# An antibody Fv against a Pseudonocardia DUF5335 protein

The starting design was an antibody Fv seated across a helix and neighbouring strands and loops of its target, a DUF5335 family protein from Pseudonocardia. All structures and effects on binding here came from computation, not experiment.

Target: MSESGAKSAHDDWRRTLDQLTAEHLGDKVTIELVDPTLGHQHEAEQKPFAYANYDHKDDVVIVAVGQDSPDEPILRHMVWHPKEINVADDPSLPPAFRVVEPDGTTTLVTFFHQTVPA

Starting design: VH: EVQLVESGAEVKKPGASVKVSCKASGYTSPINFIHWVRQAPGQRLEWMGWIIPSSGITKYSQKFQDRVTITRDTSASTAYMELSSLRSEDTAIYYCARLDIDIDIYSSGNLLKFTFYWGQGTLVTVSS VL: QSALTQPASVSGSPGQSITISCTGTSSDIGRYDQVSWFQQHPGKAPKLMLYDVSSRASGVSSRFSGSKSGNTASLTISGLQAEDEADYYCSSLRGNAAWVFGGGTKLTVL

Structure prediction before any mutation:
């Protein structure tokens, strides 16, 4: 980061999540919550990906998913006051990113291309 | 309702640049793409690139990446496409088009919805 | 890589049905449901007819319908009328939100 005209770390998060949204448009996602105490939970499993973004005004990461059927509720998974965002950078692994909260709670978002479910 | 209004027609000489604006009004989705597409006379539509206004991230088609720059002014709800080193074959109508990503909470089913809106087009004529 | 493939021309008589094909790949039509069809009369701007494969734009006649199977999308115009004579273009999303267009099909009504 440059000192003059510098982007904040939060500008970097916004750009990263917008890029992931563009890259994964039309994909499905699985959202998993990993809690240091309660372990591993699925928040959404292979749902249509809508977007991921960082809202700097409210300091929140939003991962939005659509529905497989009309009876399912809308899901916007929110991670407030995130500590770090990490994108998987190994092309041999599934595309994914994680958002870490200050208490260690981690949201893992894994992308699936249309051909995976078949 | 979303409306996209483009700047007026332009006449340019070869070697010049042109900058077309696209102003959005109405509801603004938190996540949207502003695309630029052109059509030369008697030719097919060609995609040039997009910008995500919130972050300013862009992507350009390989054909245009050396000559096109897409920018935005979020305070004016306006995107811009600048094409440099104009040639006669760049004579075309230039369209902006907006892709909104949303979930339709008012339809039965709360379905994921991708919606395109089109500007009216801007004629750019390149002649000596 | 390449444009979506459409036949260069099709023709039909008033009252007939015709179908225009649009063939892409597993990276565009085969992957995305954001497939659109545009009608363009000579000297006019393109008009959106169908979006999301089969959804009609506002004010578009039910004579226009769309479908897709595998990597091929189709536009069908039933009850063909003289005013349907125009060029028709398909489009699809491609990876990283890129957009790709077909080369166009000239429809002649005889």
């Amino acid at each position: 980061m440059s000192e003059s005209g510098a982007k904040s770390a939060h500008d970097d998060w916004r750009r990263t999540l917008d890029q992931l949204t563009a890259e994964h448009l039309g994909d499905k996602v699985t959202i998993e919550l990993v809690d240091p105490t309660l372990g591993h939970q699925h928040e959404a499993e292979q749902k249509p990906f809508a977007y991921a973004n960082y809202d700097h005004k409210d300091d929140v990461v939003i991962v939005a998913v659509g529905q497989d059927s009309p009876d399912e509720p809308i899901l916007r998974h929110m991670v407030w006051h995130p500590k770090e965002i990490n994108v998987a950078d190994d092309p041999s692994l599934p595309p994914a990113f994680r958002v870490v909260e200050p208490d260690g709670t981690t949201t893992l978002v894994t992308f699936f291309h249309q051909t995976v479910p078949a | 309702e979303v409306q996209l209004v483009e700047s007026g027609a332009e006449v340019k000489k070869p070697g010049a640049s042109v900058k077309v604006s696209c102003k959005a009004s109405g509801y603004t989705s938190p996540i949207n793409f502003i695309h630029w597409v052109r059509q030369a006379p008697g030719q097919r539509l060609e995609w040039m690139g997009w910008i995500i206004p919130s972050s300013g991230i862009t992507k350009y088609s390989q054909k245009f990446q050396d000559r096109v720059t897409i920018t935005r002014d979020t305070s004016a709800s306006t995107a811009y496409m600048e094409l440099s080193s104009l040639r006669s074959e760049d004579t075309a109508i230039y369209y902006c088009a907006r892709l909104d990503i949303d979930i339709d909470i008012y339809s039965s089913g709360n379905l994921l919805k991708f919606t395109f809106y089109w500007g009216q087009g801007t004629l750019v004529t390149v002649s000596s | 890589q390449s444009a979506l493939t459409q036949p260069a021309s099709v023709s039909g008589s008033p009252g007939q049905s015709i179908t225009i094909s649009c063939t892409g790949t597993s990276s565009d039509i085969g992957r995305y449901d954001q497939v659109s069809w545009f009608q363009q009369h000579p000297g006019k701007a393109p008009k959106l007819m169908l979006y999301d494969v089969s959804s009609r734009a506002s004010g578009v006649s039910s004579r226009f319908s769309g479908s897709k199977s595998g990597n091929t999308a189709s536009l069908t115009i039933s009850g063909l009328q003289a005013e349907d004579e125009a060029d028709y273009y398909c489009s699809s999303l491609r990876g990283n939100a890129a957009w790709v267009f077909g080369g166009g099909t000239k429809l002649t009504v005889l």

Numbering runs sequentially along each chain; binder residues are marked VH or VL, and unmarked residues are the target's. CDR-H2 lay along the helix, hydrogen-bonding to Asp18, while VH Phe33 and Trp50 covered Ala22. CDR-H3 reached Leu25, Ala50 and Ile74, and VL Arg31 met Asp27 and His113. Each design was built on the incumbent, the best so far, and compared with it.

## VH I31V/VL Q34L

Computed binding went up with VH I31V/VL Q34L, which became the incumbent. In CDR-H1, the smaller VH Val31 kept isoleucine's contacts with Tyr51 and Asn53. In CDR-L1, VL Leu34 reached Leu25, where glutamine had made no steady contact. That hydrophobic pairing may have outweighed the loss of VL Arg31's salt bridge to Asp27, though neither substitution was tested alone.

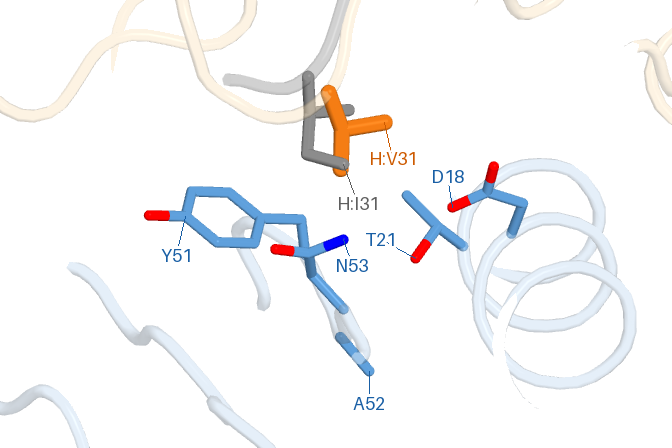
VH I31V near Tyr51 and Asn53, with the old side chain gray, the new one orange and target residues blue. In every panel, a dashed line is a polar contact in that particular model; only those that persist from model to model count as bonds in the text.

## VH L111E

VH L111E was expected to enhance affinity and was kept. Neither leucine nor glutamate at this CDR-H3 position touched the target steadily. VL Ala97 gained a backbone hydrogen bond to Ala22, so the benefit may have been indirect.

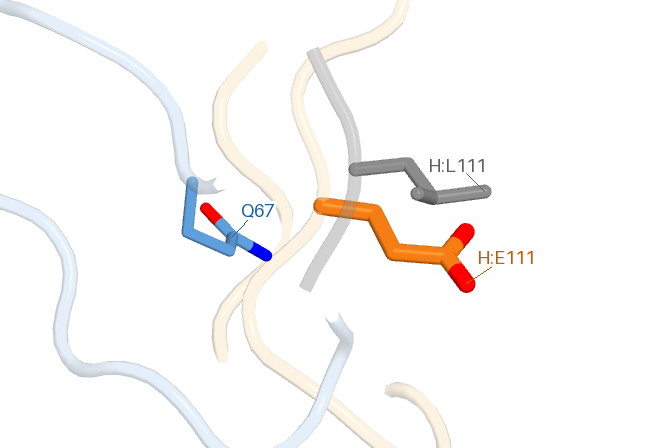
VH L111E with the target's Gln67.

## VH N110M/VL A97E

With VH N110M/VL A97E, computed binding fell sharply, and the incumbent stayed. VH Met110 preserved asparagine's contact with Ile74 and made a backbone hydrogen bond to Gln67. In CDR-L3, however, VL Glu97 lost alanine's backbone bond to Ala22 and brought its negative charge close to Glu23, a plausible source of repulsion.

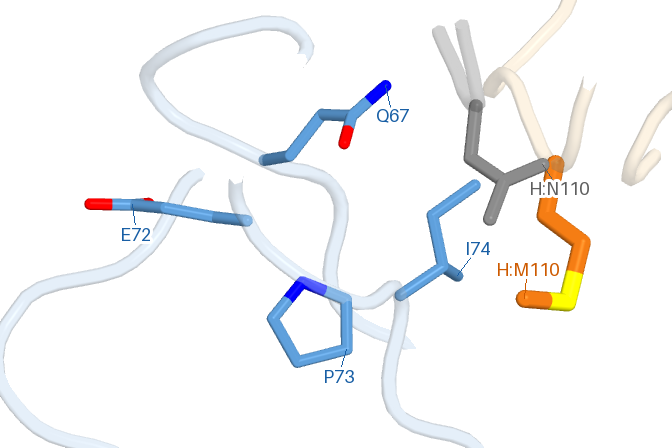
VH N110M beside Gln67 and Ile74.

## VH F114R

VH F114R raised computed binding and was carried forward. This CDR-H3 position traded phenylalanine's contact with Leu25 for a hydrogen bond to the backbone of Phe49. Arginine's long, hydrogen-donating side chain suits such a reach, which perhaps compensated for VH Ile101 leaving Leu25 and VL Ala97 loosening from Ala22.

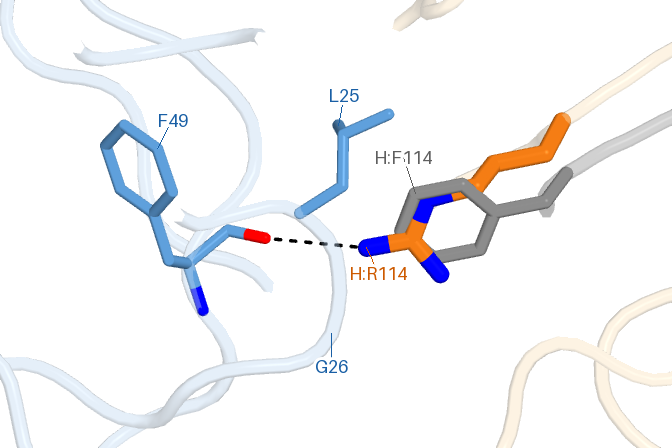
VH F114R among Leu25, Gly26 and Phe49.

## VL L93G

VL L93G was expected to reduce affinity and was dropped. Leucine in CDR-L3 had rested against Leu25; glycine, lacking a side chain, made no steady contact. VH Ile101 returned to Leu25 and VL Ala97 to Ala22, apparently without replacing the lost hydrophobic cover.

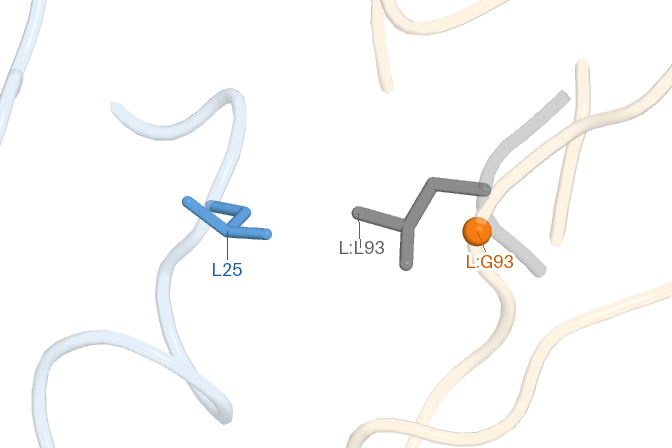
VL L93G next to Leu25.

## VH D104F/VL A97M

Predicted affinity held level with VH D104F/VL A97M, so the incumbent remained. VH position 104, in CDR-H3, stayed clear of the target with either residue. VL Met97 lay against Ala22 and Glu23, whereas alanine had only grazed Ala22, but the extra contact brought no evident benefit.

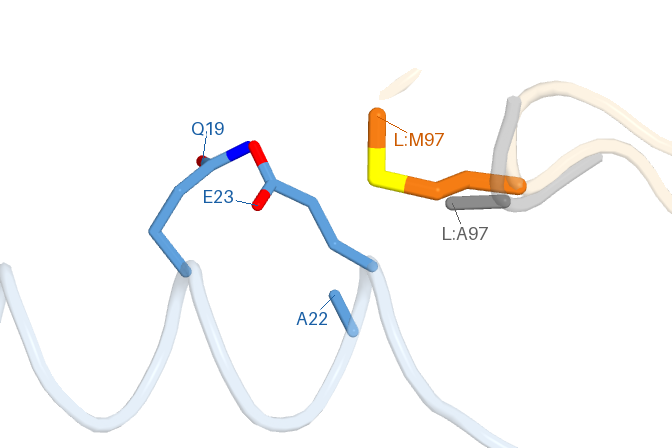
VL A97M near Ala22 and Glu23.

## VH D104V

VH D104V left computed binding about unchanged and was not kept. Valine, like aspartate, found no steady partner, suggesting that this position mattered little. VL Leu34 slipped off Leu25 without a noticeable cost.

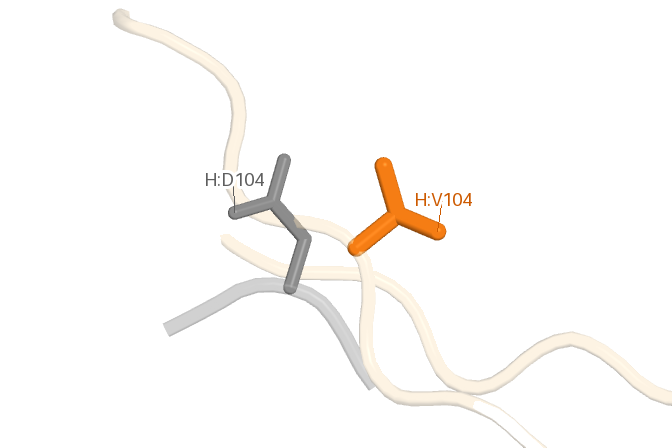
VH D104V, with no target residue close enough to draw.

## VH I105Y

No real change in affinity was expected from VH I105Y, and the incumbent stood. In the incumbent, this CDR-H3 isoleucine leaned against Arg76. Tyrosine hydrogen-bonded to that residue instead, apparently an even exchange.

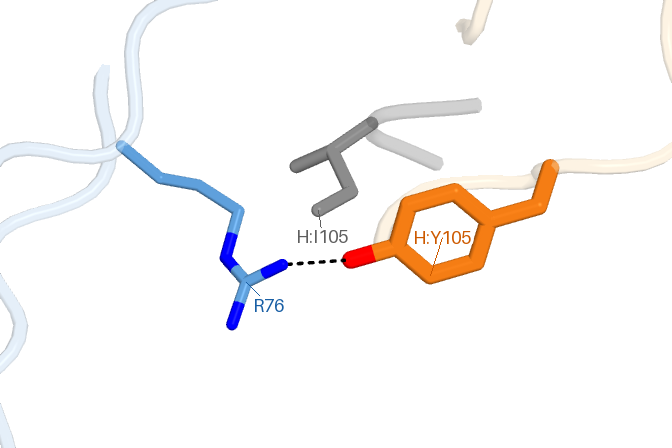
VH I105Y by Arg76, with the old binder laid onto the new pose.

## VH I105F/VL A97K

Computed binding dropped steeply for VH I105F/VL A97K, which was discarded. VH Phe105 added Ile74 to the existing Arg76 contact, and VL Lys97 extended over Ala22 and Glu23, so the contacts did not explain the loss. Since tyrosine had been tolerated at VH 105, suspicion fell on the lysine, which formed no salt bridge with Glu23 to offset any burial of its charge.

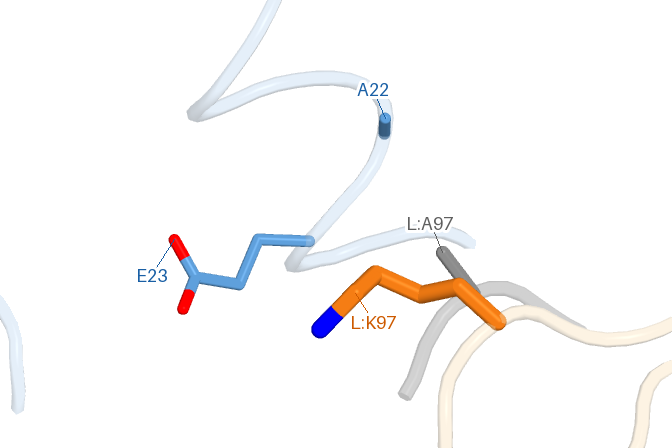
VL A97K alongside Ala22 and Glu23.

## VH I103S

VH I103S made little difference to computed binding and was set aside. Serine gave up isoleucine's hydrophobic contacts with Ala50, Ala64, Val65 and Ile74; VH Pro30 also left Tyr51, and VH Arg114 lost its bond to Phe49. Meanwhile VH Asp102 gained a hydrogen bond to Tyr51 and a salt bridge to Arg76, so CDR-H3 seemed to compensate with a polar arrangement.

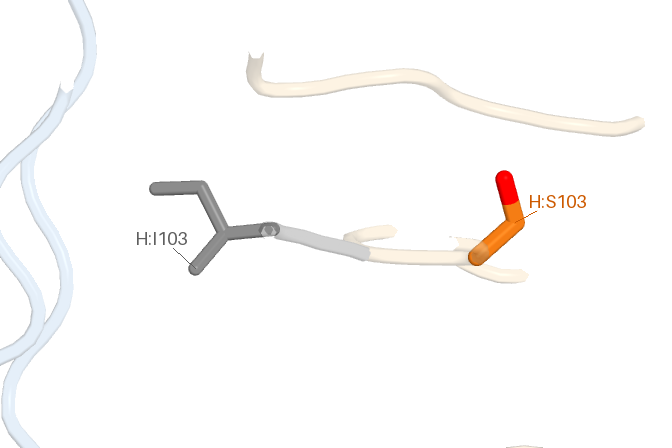
VH I103S, with the old binder laid onto the new pose and no target residue close enough to draw.

## VH V31I/I105S

For VH V31I/I105S, expected affinity stayed about the same, as did the choice of incumbent. The restored VH Ile31 reached Asp18 and Thr21 as well as Tyr51, while the short VH Ser105 only brushed Arg76. VH Ser54 gained a backbone bond to Arg14, and VL Leu34 left Leu25. Gains and losses may have cancelled.

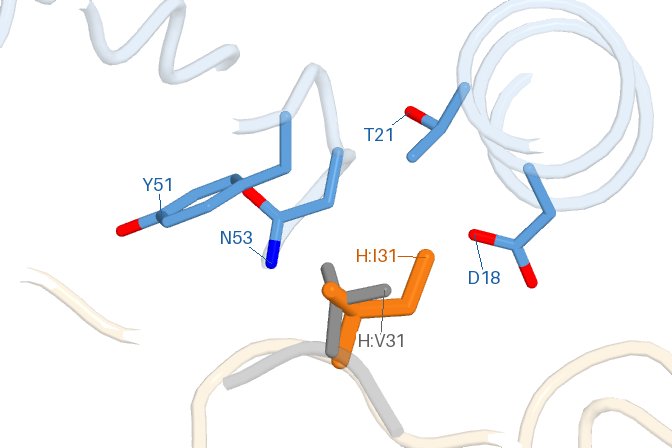
VH V31I among Asp18, Thr21, Tyr51 and Asn53.

## VH P30I/I57L/I101D

VH P30I/I57L/I101D was expected to reduce affinity greatly and was rejected. VH Ile30 lost proline's contact with Tyr51, VH Leu57 kept Asp18 and Gln19 but lost Arg15, and VH Asp101 abandoned Ala50. The pose shifted, and VH Ser54 bonded to Asn53 in place of Asp18. Aspartate was probably a poor match for the nonpolar patch around Ala50, but blame could not be assigned to one substitution.

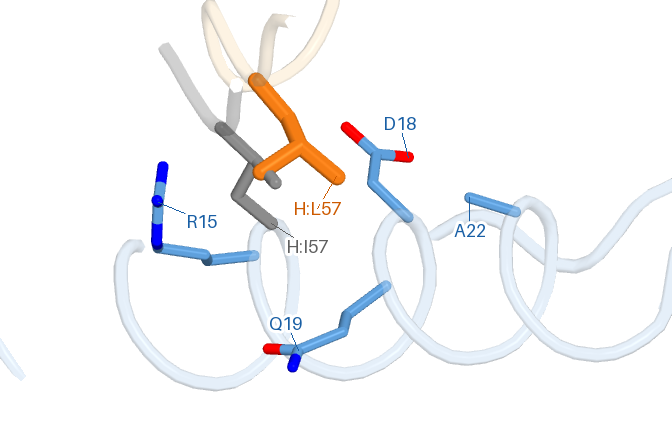
VH I57L against Arg15, Asp18 and Gln19.

## VH N110Q/L112F

Computed binding barely moved with VH N110Q/L112F, leaving the incumbent in place. VH Gln110 retained Ile74 but lost the backbone bond to Gln67. The larger VH Phe112 touched Ile74 in addition to leucine's partner, Ala50, while VH Pro30 left Tyr51. There appeared to be room for an aromatic ring, without a net reward.

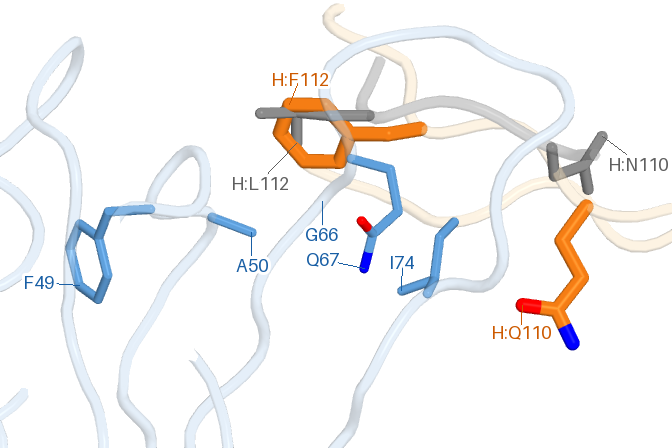
VH N110Q/L112F near Ala50, Gln67 and Ile74.

## VH S108T

VH S108T was predicted to be neutral for affinity and was not adopted. Neither small hydroxyl side chain held a contact from this CDR-H3 position. VH Ser54 picked up a backbone bond to Arg14, to no apparent effect.

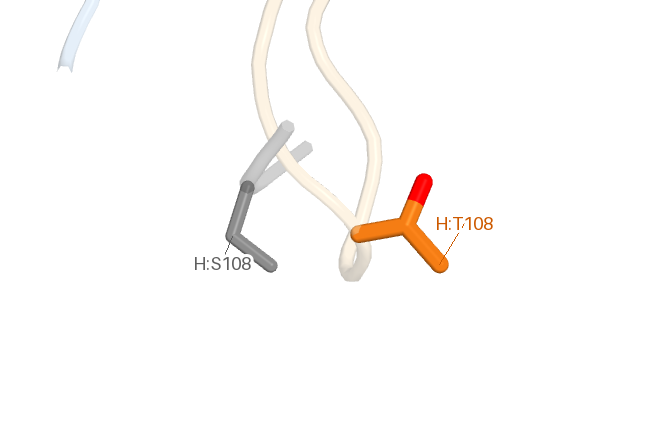
VH S108T, with the old binder laid onto the new pose and no target residue close enough to draw.

## VH F33L

Computed binding went far down with VH F33L, so phenylalanine stayed. Its ring in CDR-H1 had covered Ala22 and Leu25, whereas leucine only skimmed Leu25. Although VH Ile101 regained Leu25, hydrophobicity alone seemed insufficient at VH 33 without the ring's size and shape.

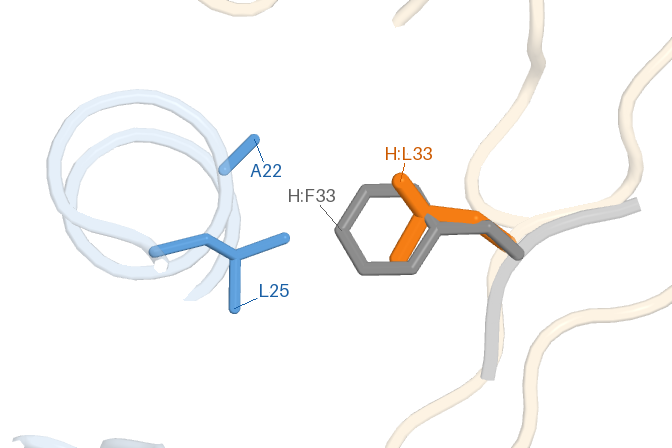
VH F33L facing Ala22 and Leu25.

## VH I52K

A large reduction in affinity was expected for VH I52K, and it was not retained. Isoleucine in CDR-H2 had sat against Asp18. Lysine might seem a natural partner for that acid, but the variant could not be placed reliably on the target. Perhaps the site needed a compact, uncharged side chain.

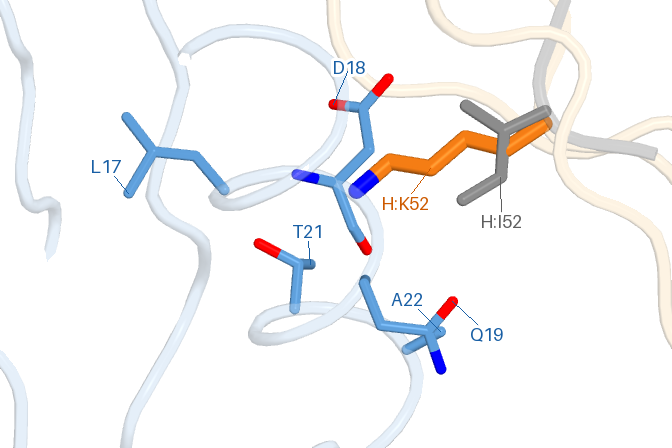
VH I52K near Asp18, with the variant laid onto the earlier design's pose.

## VH W50Y/I57V/I105D

VH W50Y/I57V/I105D was expected to enhance affinity and became the incumbent. In CDR-H2, VH Tyr50 only grazed Ala22, which tryptophan had covered, and VH Val57 kept Arg15 and Gln19 while releasing Asp18. VH Asp105 touched Ile74 instead of Arg76. VH Ile101 regained Leu25 and VL Ala97 settled against Ala22, so smaller side chains may have eased the fit, though no substitution was isolated.

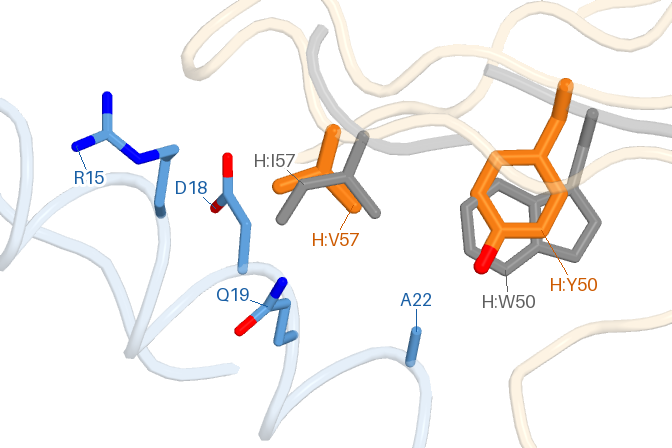
VH W50Y/I57V along Arg15, Asp18, Gln19 and Ala22.

## The resulting design

The best design combined VH I31V/W50Y/I57V/I105D/L111E/F114R with VL Q34L. Its computed binding was far above the start's, and its interface was confidently modelled.

Final design: VH: EVQLVESGAEVKKPGASVKVSCKASGYTSPVNFIHWVRQAPGQRLEWMGYIIPSSGVTKYSQKFQDRVTITRDTSASTAYMELSSLRSEDTAIYYCARLDIDIDDYSSGNELKRTFYWGQGTLVTVSS VL: QSALTQPASVSGSPGQSITISCTGTSSDIGRYDLVSWFQQHPGKAPKLMLYDVSSRASGVSSRFSGSKSGNTASLTISGLQAEDEADYYCSSLRGNAAWVFGGGTKLTVL

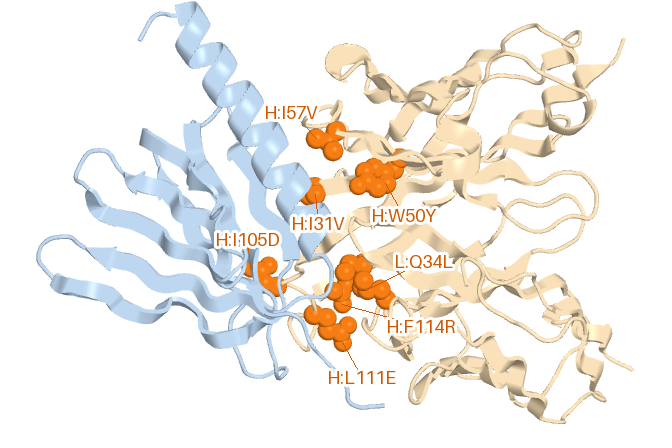
The final complex, with the target pale blue, the binder pale orange and side chains that differ from the start as orange spheres.

## What the target wants

Along the helix, the predictions favored an aromatic VH Phe33 over Ala22 and a compact VH Ile52 against Asp18. The small hydroxyls of VH Ser54 and Ser55 bonded to that aspartate, though neither was varied. Leu25 attracted hydrophobic cover from VL Leu93, VL Leu34 and VH Ile101.

On the strands, nonpolar VH Pro30 and Val31 met Tyr51, and VH Ile101, Ile103 and Leu112 gathered around Ala50, although VH 103 also accepted serine. VH Glu111 and Arg114 were each favored without holding a steady contact in the final model, while VH 104, 105 and 108 tolerated change.

The predictions argued against leucine at VH 33, lysine at VH 52 and glycine at VL 93. Less certainly, because those substitutions came with others, they favored avoiding aspartate at VH 101 and either charge at VL 97, where alanine sufficed against Ala22.